Redesigning an antibody Fv against the Oar protein

The target is the Oar protein from Rhodanobacteraceae, possibly a single domain of it: MAGSTAAHAQATAGSIFGKAPVGATVSAHNTTGAQRHVSVDAKGRYTIGALPVGIYTVELELDGHVVSQKNGVQIIVGRGFKLDFDCANDQCKGPSNG

The starting Fv, with each chain numbered sequentially, is: VH: QVQLVQSGAEVKKPGASVKVSCKASGYTFTDYLIQWVRQAPGQGLEWMGEIDPDTGKPEYTENFKDRVTMTRDTSTSTVYMELSSLRSEDTAVYYCARSAWFTDDYGEGGVWGQGTLVTVSS VL: DIQMTQSPSSLSASVGDRVTITCGASENLEKYVNWYQQKPGKAPKLLIYGANKLKDGVPSRFSGSGSGTDFTLTISSLQPEDFATYYCQNDFVKPYTFGQGTKVEIK

This is the structural model for those sequences.
């Protein structure tokens, strides 16, 4: 049973959430080495919470390989960053800069 | 085919409550968020909040959070929106809609119910 | 709350005209903007999601563009069935606010 010790971290933290293919893992890491990852749930949804403020690279991993990524994701206290990864026809169309 | 069918028009007095239903069909009910949007006569669209039908967890805007309750019944694939302490300013058409960001593969995204007129008059 | 400001509030156009509607957001929305068409007495109908993605079944004369704070809906050759009110919507940060609408009328 999880405790409530994360209350102060949540006050100084943000999140990333969205849709992604079932069976994938979404990970976020910043330049100082902080990293979190989460498995996409059975409904194709994910949330990475408790992210310290900073700039992150978010990666979609499928079958052990990074298949899409978004750089420069700015995490702000108390705000969720919506980020969807869409895979169709053997291609993953994440949030890309073209 | 994907459909959202809402309950019929309501006439209410100030201070009363109204409960509007939205029955979903043609897709897996628990896979998509359902949002509620209202439109006063001659006015634009106002987002009220949404509910995750899988968990039953709602989120409301600050303007409505003290007066609105959103629920769902998975056995009938129906969401409900109840607005209490009605005022004349609450006269509007109330729409349910499936979230557009779930448009990734299998059906029509952004499906809206036909709307439910709620008239609040003394 | 994010403010969505549409321009123009209304316009008059003829069948065959190119129509452009803009939507300015008070904050960076990335590409999370939806566009809707609404005819009198009807529910809104989704045309564009993700700023530039055409919903299945929507005619190709509709297109969307933009990112950040400036977004555009374009109708390349207006048809009789396109006379309606158009709304943009912030789909990035809750509450998912709408623009005030742009009414497109027959000239």
């Amino acid at each position: 049973m999880a405790g409530s010790t994360a209350a102060h971290a949540q006050a100084t933290a943000g999140s990333i959430f969205g849709k992604a293919p079932v069976g994938a893992t979404v990970s976020a890491h910043n330049t100082t080495g902080a990293q979190r990852h989460v498995s996409v749930d059975a409904k194709g949804r994910y949330t990475i919470g408790a992210l310290p403020v900073g700039i992150y690279t978010v990666e979609l991993e499928l079958d052990g390989h990074v298949v899409s990524q978004k750089n420069g994701v700015q995490i702000i206290v108390g705000r969720g960053f919506k980020l969807d990864f869409d895979c169709a026809n053997d291609q993953c169309k994440g949030p890309s800069n073209g | 085919q994907v459909q959202l069918v809402q309950s019929g028009a309501e006439v209410k007095k100030p201070g009363a409550s109204v409960k509007v239903s939205c029955k979903a069909s043609g897709y897996t009910f628990t896979d998509y968020l359902i949002q509620w949007v209202r439109q006063a006569p001659g006015q634009g669209l106002e987002w009220m909040g949404e509910i995750d039908p899988d968990t039953g967890k709602p989120e409301y805007t600050e303007n409505f959070k003290d007066r609105v309750t959103m629920t769902r019944d998975t056995s009938t694939s129906t969401v409900y929106m109840e607005l209490s302490s009605l005022r004349s300013e609450d006269t509007a058409v109330y729409y349910c809609a499936r979230s557009a960001w779930f448009t990734d593969d299998y059906g029509e995204g952004g499906v809206w119910g036909q709307g439910t007129l709620v008239t609040v008059s003394s | 709350d994010i403010q969505m400001t549409q321009s123009p509030s209304s316009l008059s156009a003829s069948v065959g005209d190119r129509v452009t509607i803009t939507c300015g957001a008070s904050e960076n929305l990335e590409k999370y903007v939806n566009w809707y068409q609404q005819k009198p007495g009807k529910a809104p109908k989704l045309l564009i999601y993700g700023a530039n993605k055409l919903k299945d079944g929507v005619p190709s004369r509709f297109s969307g563009s933009g990112s950040g704070t400036d977004f555009t809906l374009t109708i390349s050759s207006l048809q009789p069935e396109d006379f309606a009110t158009y709304y943009c919507q912030n789909d990035f940060v809750k509450p998912y606010t709408f623009g005030q609408g742009t009414k497109v009328e027959i000239k």

All structures and effects on binding described here come from computation, not from laboratory measurement.

1. The first variant changes the starting design by L:Val93Ile, in CDR-L3 (L: and H: mark the antibody's light and heavy chains, and target residues have no prefix). The valine only grazes Arg79. Under this change, predicted affinity goes up sharply. Isoleucine rests against both Arg79 and Phe81, so its extra carbon probably lets it reach a nonpolar patch formed by the arginine's stem and the ring. Elsewhere, H:Glu62 meets Gly78, and H:Trp101 gives up Lys19 while gaining a hydrogen bond to the Gly18 backbone. L:Glu30 loses its salt bridge to Lys70. This variant becomes the reference, the best design so far and the one on which the next change is made.

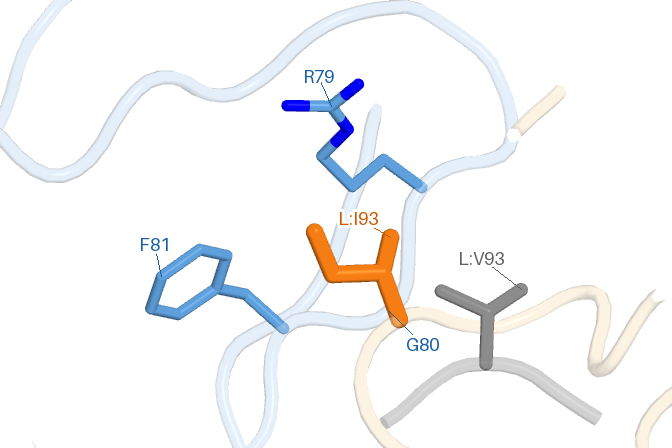
L:Val93Ile beside Arg79, Gly80 and Phe81, with the old side chain in gray, the new one in orange and target residues in blue. The close-ups each come from a single predicted structure, whose polar contacts are dashed; the discussion ignores those that don't recur across predictions.

2. Next is H:Trp101Ile, in CDR-H3, where the tryptophan lies against Phe17, Gly18 and Arg45 and hydrogen-bonds to the Gly18 backbone. The result is predicted to be a much looser binder than the reference. It cannot be placed reliably on the target, so there are no new contacts to read. Isoleucine is hydrophobic too, but it has neither the broad ring nor the ring NH, and either may be missed.

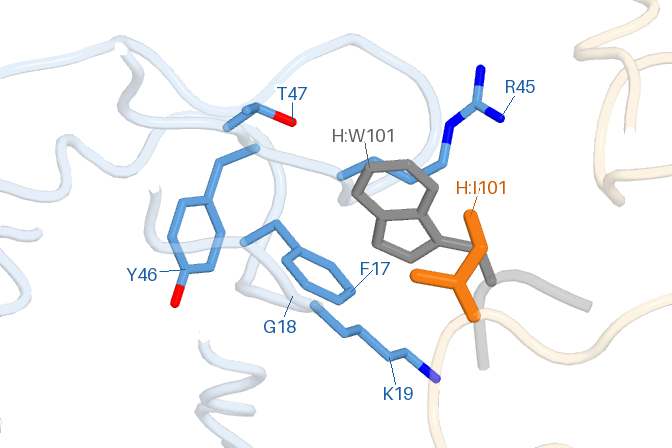
H:Trp101Ile with target residues including Phe17, Gly18 and Arg45.

3. H:Asp52Tyr replaces a CDR-H2 aspartate that forms a salt bridge with Arg45. For this variant, computed affinity is far lower than for the reference. The tyrosine merely brushes Thr47. H:Asp54 takes over the bridge to Arg45 but also comes close to the like-charged Asp41. A bulky neutral ring seems a poor substitute for a short carboxylate here, even when a neighbor steps in.

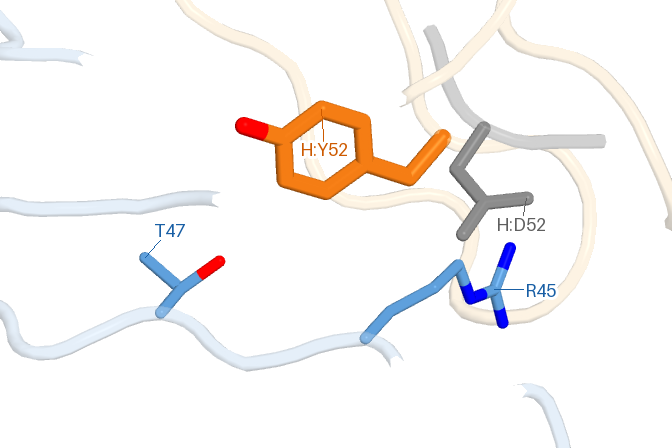
H:Asp52Tyr with Arg45 and Thr47.

4. L:Phe92Tyr and L:Pro95His come together in CDR-L3. The phenylalanine sits against Phe81 and Lys82 and shares a main-chain hydrogen bond with Lys82, while the proline just reaches Gly78. With both changes, predicted affinity drops steeply, and no dependable complex emerges. The added hydroxyl may be hard to accommodate, or the loop may need proline to hold its shape, but this variant cannot separate the two.

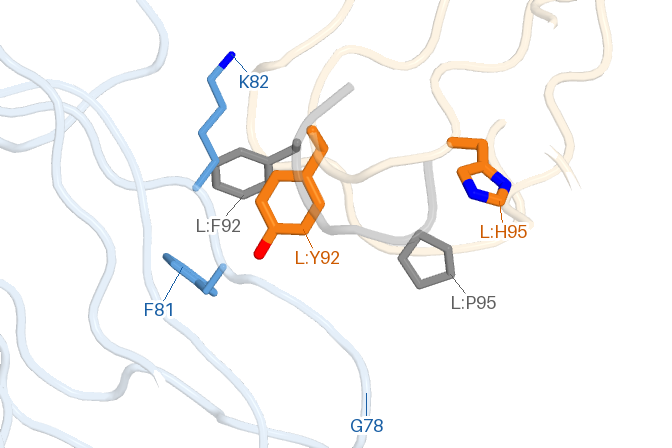
L:Phe92Tyr and L:Pro95His with Gly78, Phe81 and Lys82.

5. This variant combines L:Tyr32His and L:Lys94Gln. The tyrosine, in CDR-L1, leans on Lys82 and hydrogen-bonds to Asp84. The lysine, in CDR-L3, contacts Phe17 and Gly80 and makes a main-chain hydrogen bond with Gly80. The pair is expected to bind far more loosely than the reference, and its position on the target is uncertain. Histidine may be too short to reach Asp84, and glutamine offers Phe17 less aliphatic surface, though neither can be blamed alone.

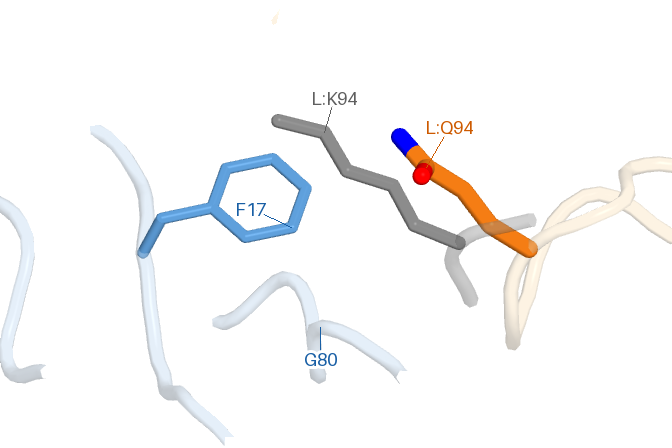
L:Lys94Gln with Phe17 and Gly80.

6. L:Tyr32Trp changes only the tyrosine that touches Lys82 and Asp84. Predicted affinity comes out far below that of the reference, again without a trustworthy arrangement. Tryptophan could still lie along a lysine, but it is wider and carries its donor in a different place. The site probably asks for more than an aromatic surface.

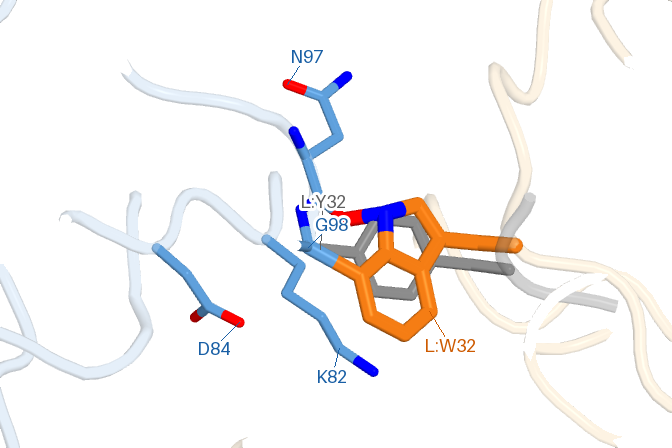
L:Tyr32Trp with Lys82, Asp84, Asn97 and Gly98.

7. H:Phe102Arg alters the CDR-H3 ring that covers Lys19, Gly44 and Arg45. Under this change, modelled affinity falls a long way. The arginine still touches Arg45, but this puts two positive charges side by side, a likely cost on such a basic surface. H:Trp101 also loses its hydrogen bond to Gly18. There are new links from H:Thr30 to Lys43, H:Asp54 to Arg45 and H:Thr103 to Lys19, but they apparently do not compensate.

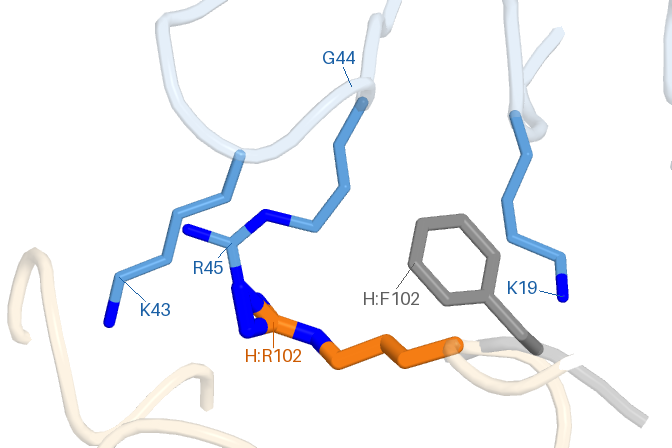
H:Phe102Arg with Lys19, Lys43, Gly44 and Arg45.

8. L:Phe92Leu returns to the residue that contacts Phe81 and Lys82 and bonds to the Lys82 main chain. The variant is predicted to be a tighter binder than the reference. Leucine keeps both the hydrogen bond and the packing with Lys82, but no longer lies against Phe81. No added contact explains the gain, and perhaps the smaller side chain simply settles more easily. The change is carried forward, so the reference now has L:Leu92 and L:Ile93.

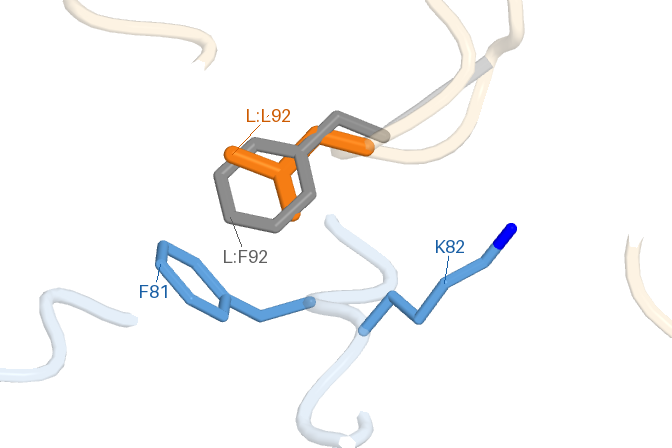
L:Phe92Leu with Phe81 and Lys82.

9. H:Phe102Tyr adds a hydroxyl to a ring that, in the new reference, rests on Arg45. Here computed affinity is lower. The tyrosine lies against Lys19 instead, and H:Glu62 loses touch with Val77 and Gly78. The hydroxyl may nudge the Fv into a less favorable position. Both replacements tried at this site are more polar than phenylalanine, which suggests that a plain nonpolar ring suits it.

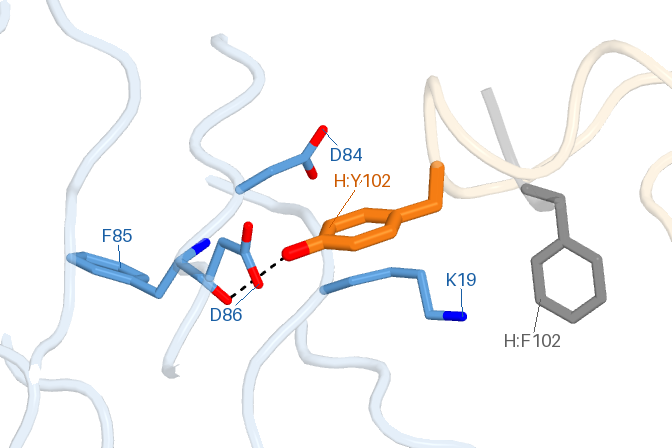
H:Phe102Tyr with Lys19, Asp84, Phe85 and Asp86, the old binder being overlaid on the new pose.

10. H:Asp52Glu lengthens the partner of Arg45, and L:Tyr96Glu replaces a CDR-L3 tyrosine that lightly touches Phe17 and Lys82. Together they send predicted affinity sharply down. L:Glu96 forms a salt bridge with Lys82, and hydrogen bonds appear from H:Thr30 to Lys43 and from H:Thr103 to Asp84. However, H:Glu52 lets go of Arg45 and only skims Thr47, L:Tyr32 comes off Lys82, and H:Glu62 leaves Val77 and Gly78. The cost cannot be divided between the changes, but neither replacement of H:Asp52 has kept its bridge, so length seems to matter as well as charge.

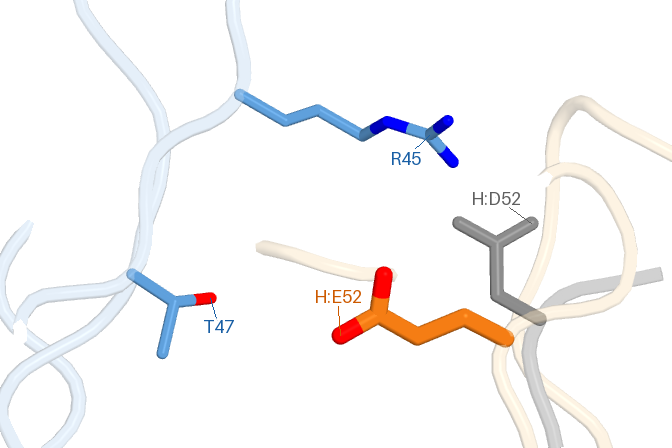
H:Asp52Glu with Arg45 and Thr47.

11. L:Tyr96Arg acts alone on the tyrosine near Phe17 and Lys82. The model makes it a much looser binder than the reference. The arginine ends up next to Lys82, and H:Glu62 loses its contact with Gly78. Repulsion is a plausible cause, although the loss of the ring may count as well, since the variant with the opposite charge here also fared badly.

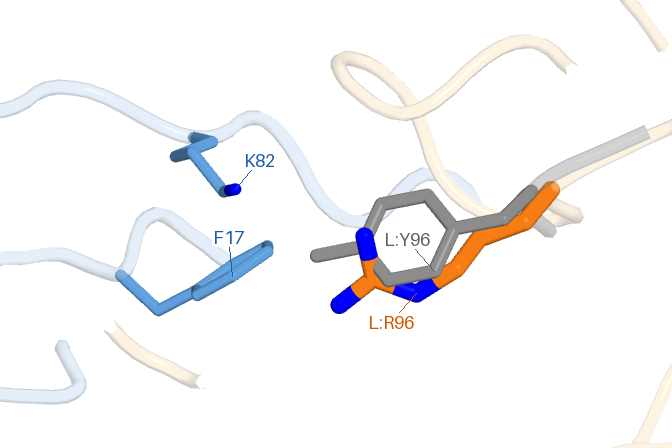
L:Tyr96Arg with Phe17 and Lys82.

12. L:Tyr32Asn puts a small amide in place of the ring that contacts Lys82 and hydrogen-bonds to Asp84. Expected affinity is far lower, and the model finds no convincing placement. Asparagine can donate a hydrogen bond but probably lacks the reach. Taken with the histidine and tryptophan variants, this points to a need for tyrosine's particular pairing of a flat ring and a hydroxyl at its tip.

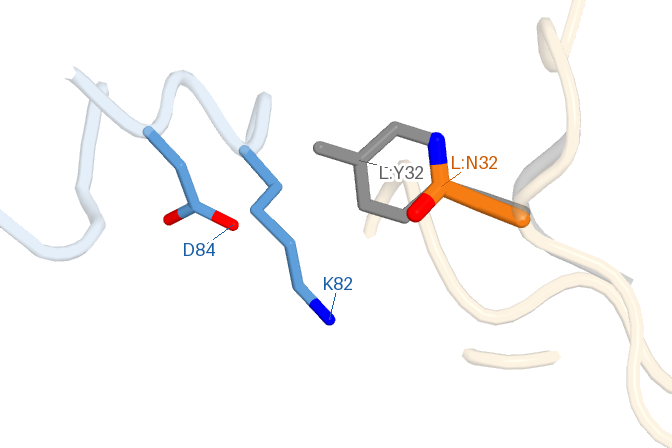
L:Tyr32Asn with Lys82 and Asp84, the variant being overlaid on the earlier design's pose.

13. H:Trp101Glu is paired with L:Glu30Ala. In this reference the tryptophan lies on Phe17 and Gly18, and the CDR-L1 glutamate has only glancing contact with Ser96, Asn97 and Gly98. With these changes, predicted affinity goes down heavily and the binding mode is unresolved. Loss of the tryptophan is the stronger suspect, given the earlier isoleucine variant, but the alanine's share is unknown.

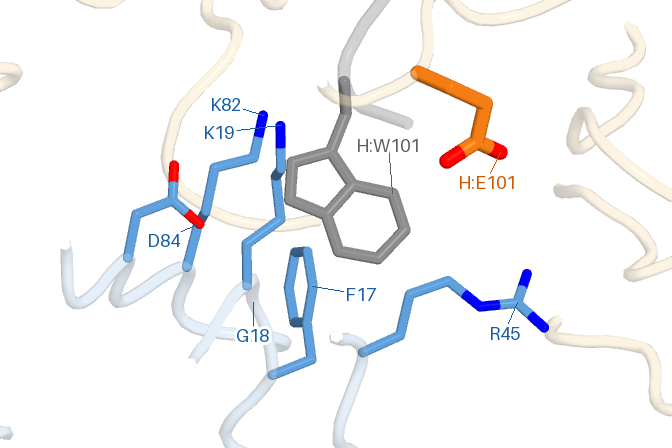
H:Trp101Glu with target residues including Phe17, Gly18 and Arg45, the variant being overlaid on the earlier design's pose.

14. L:Glu27Leu swaps out the CDR-L1 glutamate that forms a salt bridge with Arg79. This is predicted to give a far looser binder than the reference, with no well-defined complex. Leucine is similar in size but cannot pair with a guanidinium group. Arg79 appears to need a charged partner in addition to the nonpolar contact from L:Ile93.

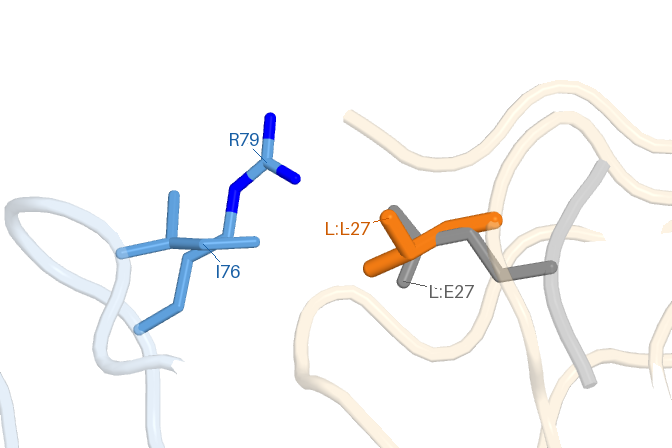
L:Glu27Leu with Ile76 and Arg79.

15. H:Thr30Asp and H:Asp104Glu are made together. The threonine, in CDR-H1, has a backbone hydrogen bond with Lys43, and the aspartate, in CDR-H3, is only just within reach of Lys19. For this variant, computed affinity is higher than for the reference. H:Glu104 forms a salt bridge with Lys19, presumably thanks to its extra methylene. H:Asp30 keeps only a faint contact with Lys43, though it adds negative charge near a basic loop. The bridge is an attractive explanation, but neither change is tested alone. Both pass into the reference.

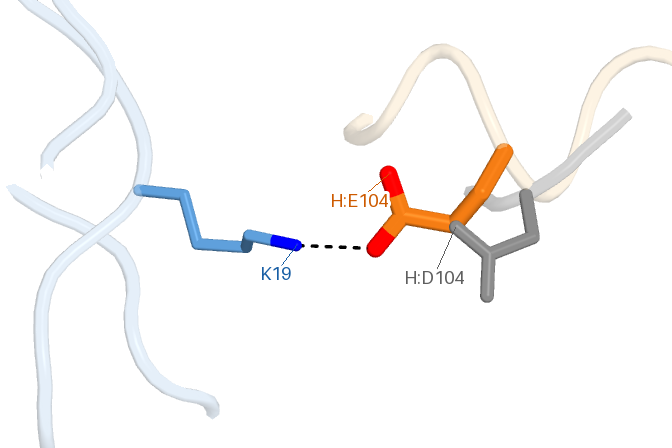
H:Asp104Glu with Lys19.

16. H:Tyr106Glu, in CDR-H3, is combined with L:Tyr96Leu. Both tyrosines sit at the fringe of Lys82, and the light-chain one also grazes Phe17. Under the two changes, predicted affinity declines steeply. Neither new side chain makes a lasting contact with the target, and H:Phe102 loses its contact with Lys19. The light contacts of the old residues hardly account for so large a drop, so one or both rings may instead support the surrounding loops.

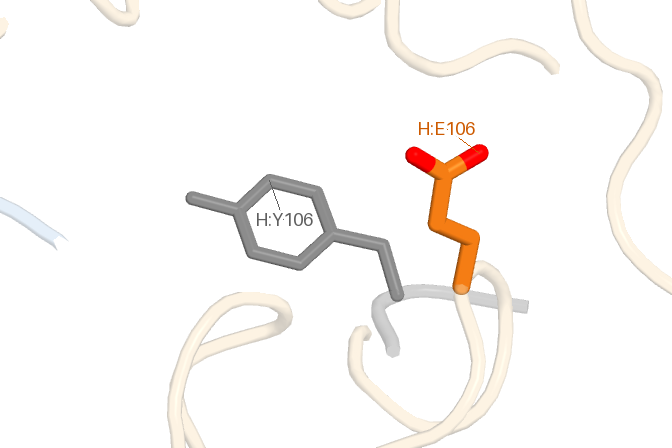
H:Tyr106Glu, with the old binder overlaid on the new pose and no target residue near enough to be drawn.

The best design overall is variant 15, which carries L:Val93Ile, L:Phe92Leu, H:Thr30Asp and H:Asp104Glu. It is predicted to bind far better than the starting Fv, and its interface is modelled with confidence.

Its sequence is: VH: QVQLVQSGAEVKKPGASVKVSCKASGYTFDDYLIQWVRQAPGQGLEWMGEIDPDTGKPEYTENFKDRVTMTRDTSTSTVYMELSSLRSEDTAVYYCARSAWFTEDYGEGGVWGQGTLVTVSS VL: DIQMTQSPSSLSASVGDRVTITCGASENLEKYVNWYQQKPGKAPKLLIYGANKLKDGVPSRFSGSGSGTDFTLTISSLQPEDFATYYCQNDLIKPYTFGQGTKVEIK

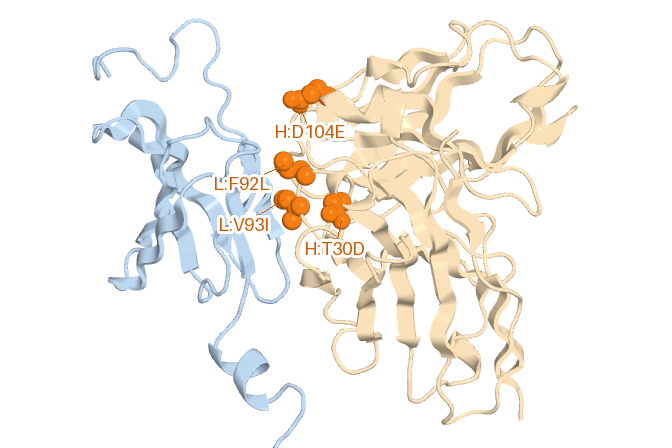
The whole final complex, with the target in pale blue, the binder in pale orange and the side chains that differ from the start as orange spheres.

The predictions favor a binder that meets this basic face of Oar with well-placed carboxylates. In the final model, L:Glu27 pairs with Arg79, L:Asp91 with Lys82, H:Glu104 with Lys19, H:Asp31 with Lys43, and H:Asp54 with both Lys43 and Arg45. Aspartate also remains the preferred residue at H:52, although its bridge to Arg45 appears only in earlier models. Reach seems to matter throughout, and a new salt bridge does not by itself guarantee a predicted gain.

Along the target's stretch from Arg79 to Lys82, the models favor aliphatic side chains, with L:Leu92 against Lys82 and L:Ile93 against Arg79 and Phe81. Main-chain hydrogen bonds run from L:Leu92 to Lys82 and from L:Lys94 to Gly80, and that lysine also contacts Phe17. Nearby, the framework residue H:Glu62 rests on Val77 and Gly78.

The predictions also favor keeping particular rings: tryptophan at H:101 against Arg45, phenylalanine at H:102 over Lys19, Gly44 and Arg45, and tyrosine at L:32 spanning Lys82 and Asp84. They argue against exchanging these even for other aromatics where that was tried, against placing arginine beside Arg45 or Lys82, and against removing the acid that faces Arg79. Nor should a lightly touching residue be assumed dispensable, since every variant that replaces L:Tyr96 is predicted to bind much more weakly.